Mutating a minibinder against a blue copper domain protein

The target is a blue (type 1) copper domain-containing protein from Rhodospirillales, with this sequence: MKYFGFKASTGAAALVAVGGLGAISAFASTSHVISQAEKAFSTKKMEVAVGDSITFVNDDKVKHNIVIKKMDVSSGIQKPGEKIDVLFDKNGKFKVRCGIHPKMKVTVVVK

The starting design is a 68-residue minibinder: PEPFEDLTEEERRVFLREFFEDFREEMRAKGKSVSDAEIESVIDEYFSNDGADPDELQAKLKREVEAA

Predicted complex (target, then binder):
């Protein structure tokens, strides 16, 4: 099984909300945010639900990447300002690392 | 069940090569070349020096390439 890290551009997600004053779609999953700055993830641990995603935002002035060995995720080079979206669709505990800066890590627990 | 979640040295070499290949592309856009030998040398320097910072190594190589 393979997962894709996606680079997301600003404003690319169009919610198809049709019908007057802001129809609300039922939300089956949540997208979370983790920032990368000062060669660190903004948290050491995050709990998410199966089906949730995390957007990793490079808020640093150096290049990073997102590597999740257990999920076969390797984003490639993530330049300053770039975002990487990762879907977590299986329960478990996943170590997210930067392959360039190996001391950078966050544990994602998916329940 | 193996408790191995850390990257191996071989895996880290792959990601460092991606990092310095991206740097090589930046230099090529400025009309400067970076050889395969220079990339391998800086990766070897990183692994020969505990506590080496790949960003500082890239900055050092950049100065050398731009001075050429």

The site on the target consists mostly of loops, which carry K39, V62, K63, N65, G76, I77, K79 and the stretch from C98 to P102. Strands add V67, S74 and R97, and a helical segment adds K69 and K70. All structures and binding outcomes here come from computation, not measurement.

At the start, the binder's first helix presents E11, R12, F15, F19, D22 and E26 to this site. The preceding loop contributes E5, D6 and L7, while D53, P54 and D55 sit where another loop enters the third helix. Mutations are always in the binder, and each mutant is built from and compared with the best design so far, called the reference.

With D6N+E11R+F19V, the binder is predicted to hold the target far less firmly. Neutral N6 and positive R11 give up the salt bridges to target R97 and K69, respectively. V19 still meets target I100, but trades packing against K63 for a backbone hydrogen bond. Lost charge pairing and a smaller hydrophobic side chain could both contribute.

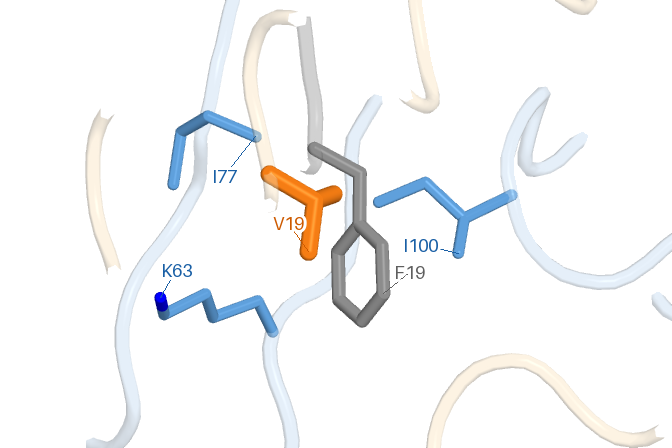
F19V beside target K63, I77 and I100, with the old side chain gray, the new one orange and target residues blue. Each close-up shows one of several predicted models, with close polar atoms joined by dashes; the text counts only contacts that most of the models share.

Swapped into the reference, F4H+E18I+D55S greatly impairs modelled binding. H4 gains a backbone hydrogen bond with target K69, and I18 settles against target I77. S55 keeps its contacts with target V62 and H101 but cannot form the salt bridge to K39, and binder D22 loses its bridge to target K79. The lost charge pairs may outweigh the gains.

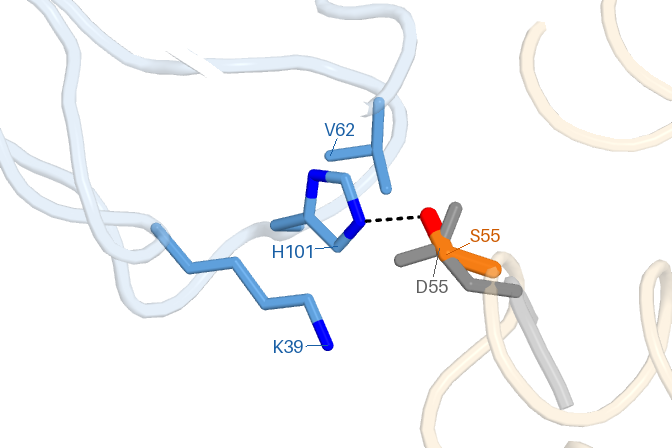
D55S beside target K39, V62 and H101.

The F15Q+D55I change is predicted to hurt binding badly. Q15 stays against target V67 and G99 and adds hydrogen bonds to N65 and S74. Nonpolar I55 rests on target V62 and H101 but forfeits the K39 salt bridge and H101 hydrogen bond. New hydrogen bonds need not compensate, since polar groups must shed water to make them.

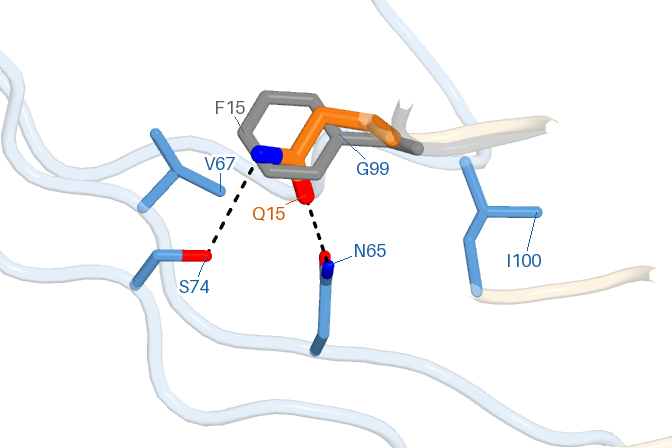
F15Q among target N65, V67, S74, G99 and I100.

For D6W+E11W+E18W, the computed binding outlook is strongly negative. W18 covers target G76 and I77, which E18 only grazes. However, W6 lies against target K69 without the old backbone hydrogen bond or R97 salt bridge, and W11 finds no stable partner. Added bulk appears a poor substitute for acids facing basic residues.

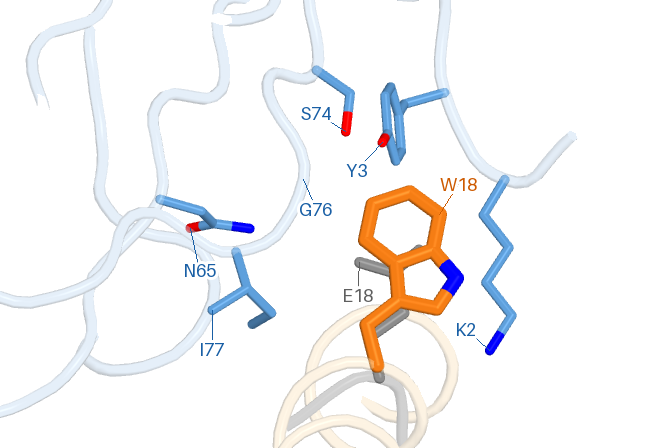
E18W near target N65, S74, G76 and I77.

If D22Y+E26Y+D55F is introduced, the predicted verdict is severe impairment. Aromatic rings replace the acids that pair with target K63, K79 and K39. The mutant cannot be placed reliably on the target, so its contacts are unknown, though losing those pairs is a plausible cause.

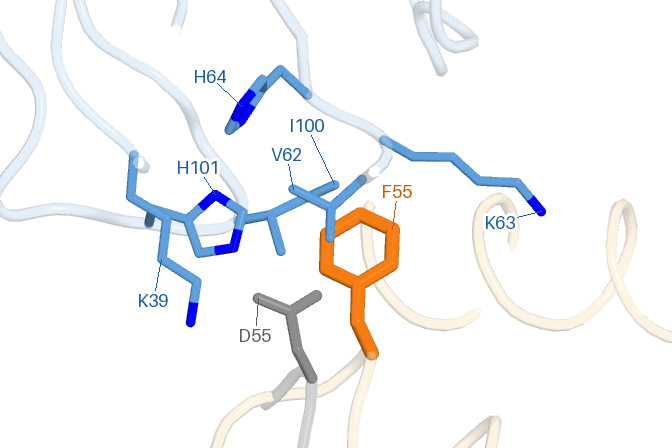
D55F with target K39, V62, K63, I100 and H101.

In the D6W+E18L+F19D mutant, predicted recognition of the target is much poorer. L18 reaches target I77 and D19 forms a salt bridge with target K63, but binder E26 loses its own bridge to that lysine, and W6 cannot pair by charge with target R97. D19 also puts a charge against hydrophobic target I100, which is probably costly.

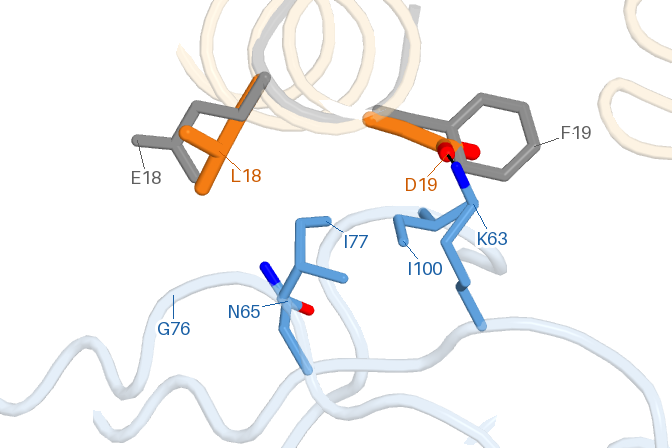
F19D and E18L near target K63, N65, G76, I77 and I100.

With E5D+T8S, the binder is expected to hold the target about as firmly as before. The shorter D5 loses contact with target K95, and S8 drops a marginal contact with target K69. Neither loop contact seems important, and the starting design remains the reference.

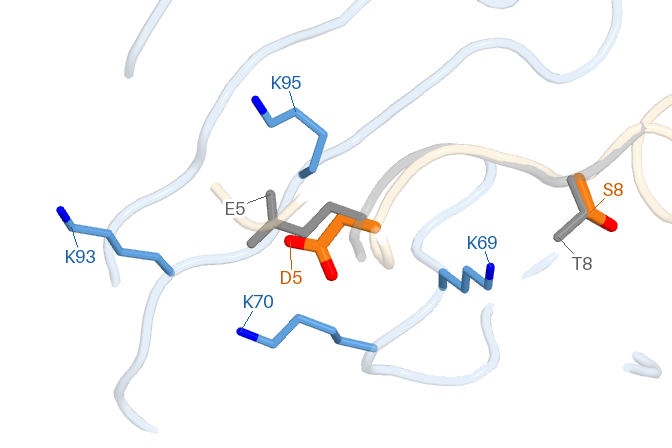
E5D and T8S with target K69, K70, K93 and K95.

Placed in the reference, E11Q+F19I sharply weakens predicted binding. I19 remains against target K63 and I100 and also reaches I77, while Q11, similar in size to glutamate but uncharged, loses the salt bridge to target K69. This suggests that the charge matters, although losing the aromatic ring at 19 could matter too.

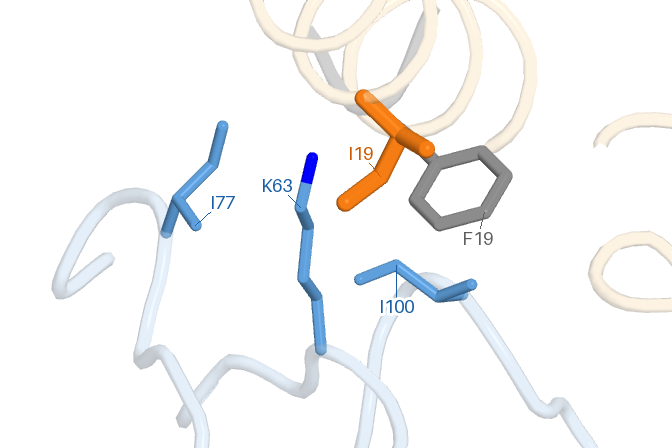
F19I beside target K63, I77 and I100.

The E5R+L7V+F19G change greatly hurts computed binding. It reverses a charge beside target K95, shortens the side chain against target R97, and removes the ring lying on target K63 and I100. Glycine may also destabilize the helix, but the modelled complex is too uncertain to show new contacts.

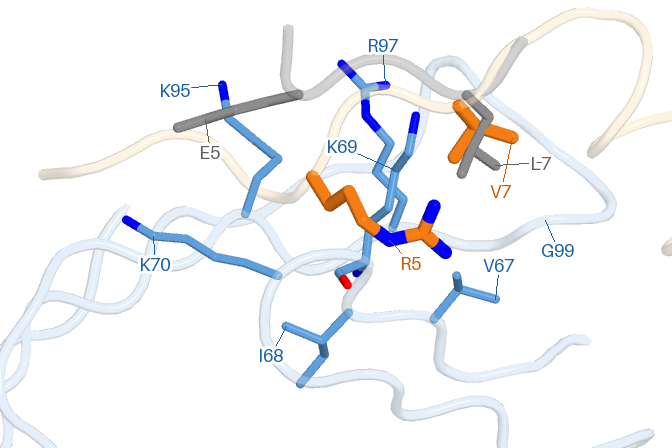
E5R and L7V, laid onto the earlier design's pose, near target V67, K69, K95 and R97.

For E11D+F19K+E26K, the predicted outlook is strongly negative. D11 preserves the salt bridge to target K69, but K19 retains only the contact with target I100. K26 now puts a positive charge beside target K63, probably turning attraction into repulsion.

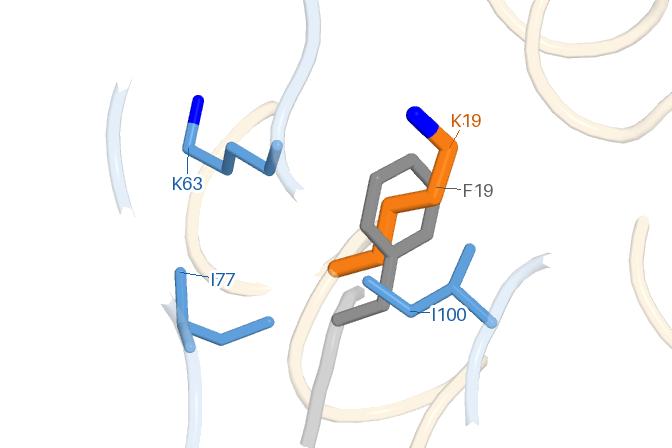
F19K beside target K63, I77 and I100.

If F15L+D22L is introduced, the expected result is much weaker binding. L15 still meets target G99 but no longer reaches V67. L22 lies against target K63, I77 and K79, without aspartate's salt bridges to the lysines. The loss at either position could be responsible.

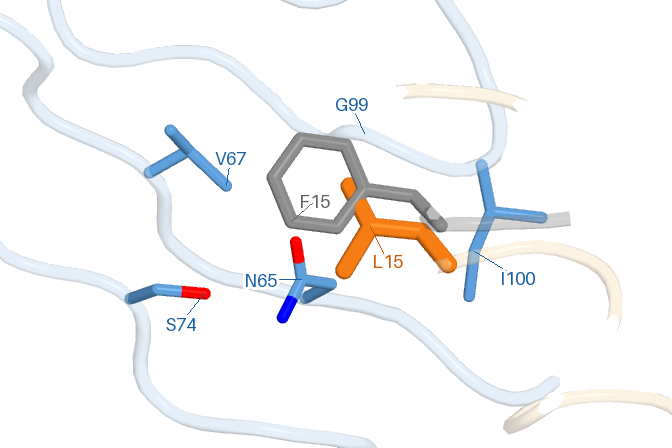
F15L among target N65, V67, S74, G99 and I100.

In the D6E+P54V mutant, predicted recognition of the target is better. The longer E6 keeps the backbone hydrogen bond with target K69 and the salt bridge to R97. V54 only brushes target I100 and H101, where proline sits more closely, so the contacts do not explain the gain. Both mutations carry forward into the new reference.

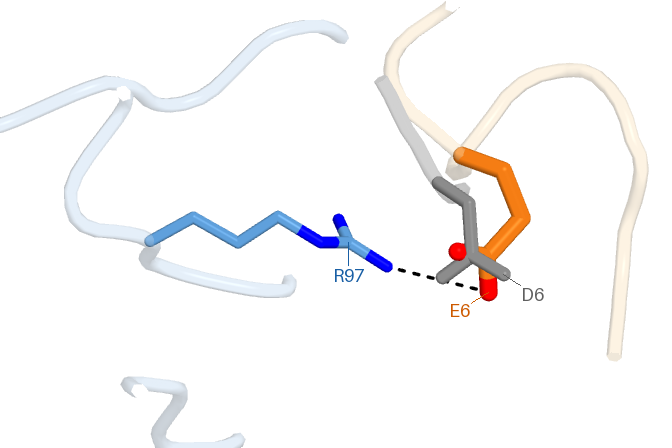
D6E beside target R97.

With F4L+L7F+D55S, the binder is predicted to hold the target far less firmly. L4 keeps a backbone hydrogen bond with target K69, and F7 spreads beyond target R97 onto V67, K69 and G99. S55, however, loses the salt bridge to target K39 and the hydrogen bond to H101. D55S again accompanies a large drop despite extra packing elsewhere, which points to the aspartate without isolating it.

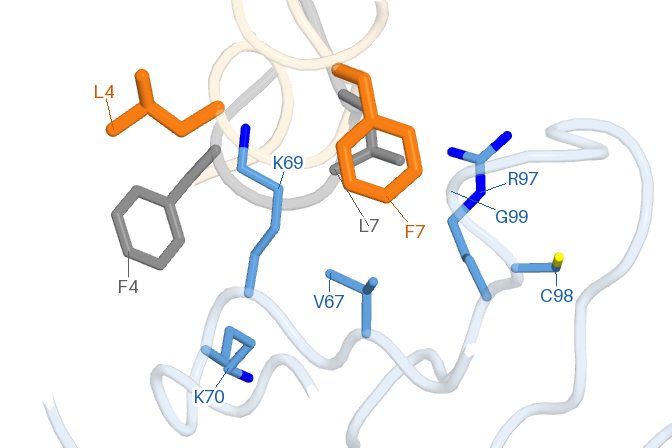
L7F and F4L near target V67, K69, R97 and G99.

Swapped into the reference, L7I+D22S+E26D boosts modelled binding. I7 stays against target R97, and the shorter D26 keeps the salt bridge to target K63. S22 gives up the bridges to target K63 and K79, but hydrogen-bonds to K63 and nestles against it and I77. Elsewhere, binder R12 gains a hydrogen bond to the target's G99 backbone, and binder E18 meets target I77. The helix may fit more snugly, and a charge at 22 is evidently dispensable here. All three mutations join the reference.

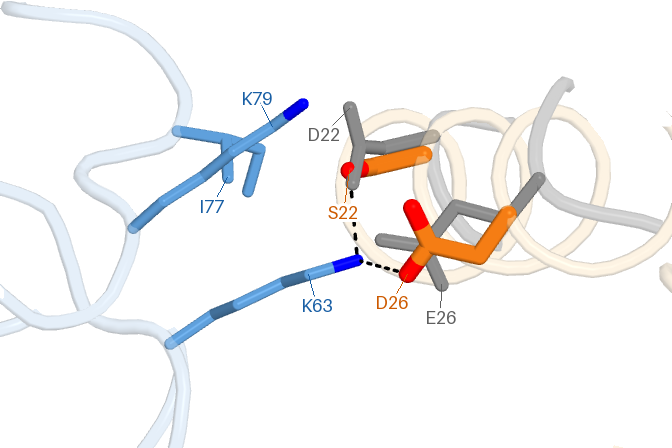
D22S and E26D beside target K63, I77 and K79.

The E2P+S41A change is roughly neutral for predicted binding. Position 2 in the opening loop and position 41 in the second helix make no lasting target contact before or after, which fits the outcome. Neither mutation is kept.

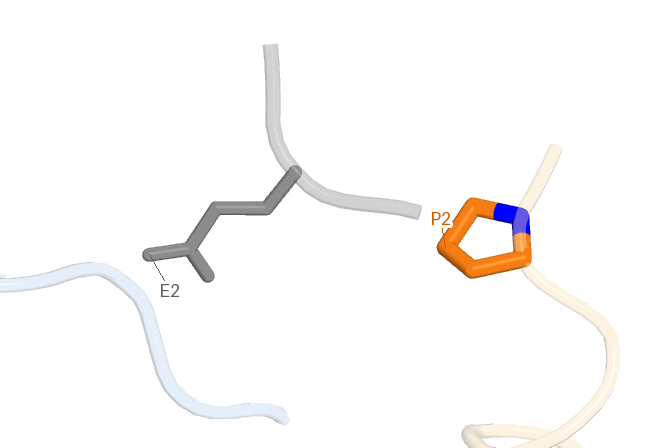
E2P, with the old binder laid onto the new pose and no target residue close enough to draw.

For F15H+V54P, the computed outlook is about neutral. H15 preserves the contacts with target V67 and G99 and adds a hydrogen bond to N65, so another flat ring may serve here. The restored P54 rests on target I100, as valine does in the current reference. Opposing effects could also cancel, and the reference stays unchanged.

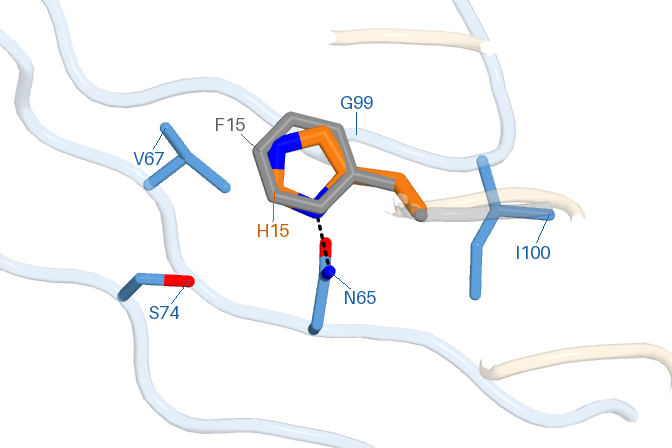
F15H among target N65, V67, S74, G99 and I100.

If F23Y+D53W is introduced, the predicted verdict is severe impairment. Either ring at 23 only skims target K63, whereas W53 loses the salt bridge to target K39 and finds no replacement. That loss is the likelier cause, and new contacts from binder R12 and V54 do not make up for the change.

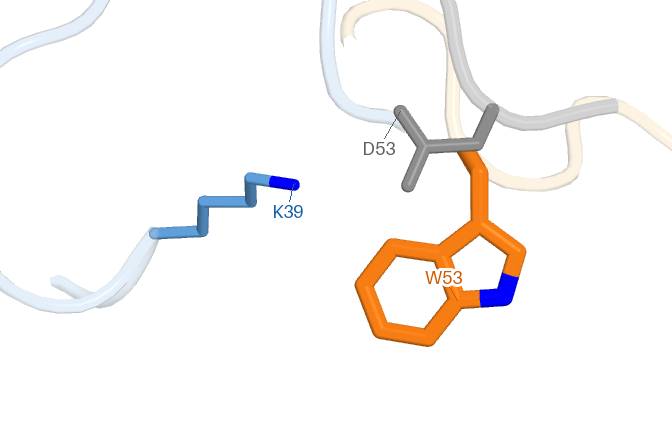
D53W beside target K39.

The best design overall carries D6E+L7I+D22S+E26D+P54V. It is predicted to bind better than the start, with a confidently modelled interface, and its sequence is: PEPFEEITEEERRVFLREFFESFREDMRAKGKSVSDAEIESVIDEYFSNDGADVDELQAKLKREVEAA

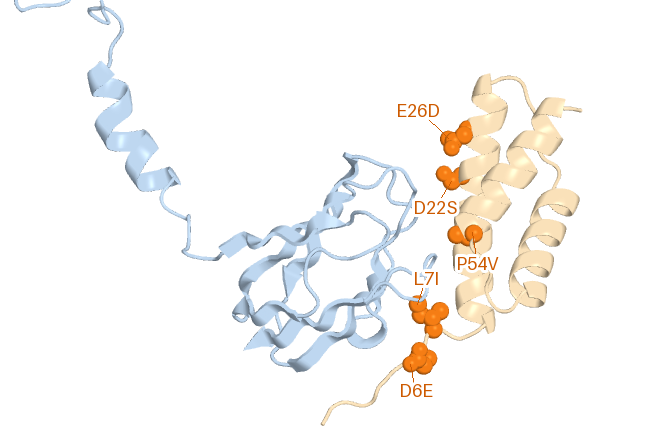
The final complex, with the target pale blue, the binder pale orange and side chains that differ from the start as orange spheres.

The predictions favor a binder that meets this target's lysines with acids: E11 for target K69, D26 for target K63, and D53 and D55 for target K39, with D55 also hydrogen-bonding to target H101. Between these, they favor a ring at binder position 15, phenylalanine or perhaps histidine, over target V67 and G99, and phenylalanine at 19 against target K63 and I100. In support, binder E6 and I7 meet target K69 and R97, binder R12 meets target G99 and P102, and valine or proline at 54 rests on target I100. A small polar serine suits position 22, at least alongside I7 and D26.

The predictions argue against stripping the acids from 11, 53 or 55, replacing F19, putting positive charge beside target K63, or exchanging salt bridges for bulky hydrophobic groups. Because every mutant combines mutations, each of these preferences remains an inference.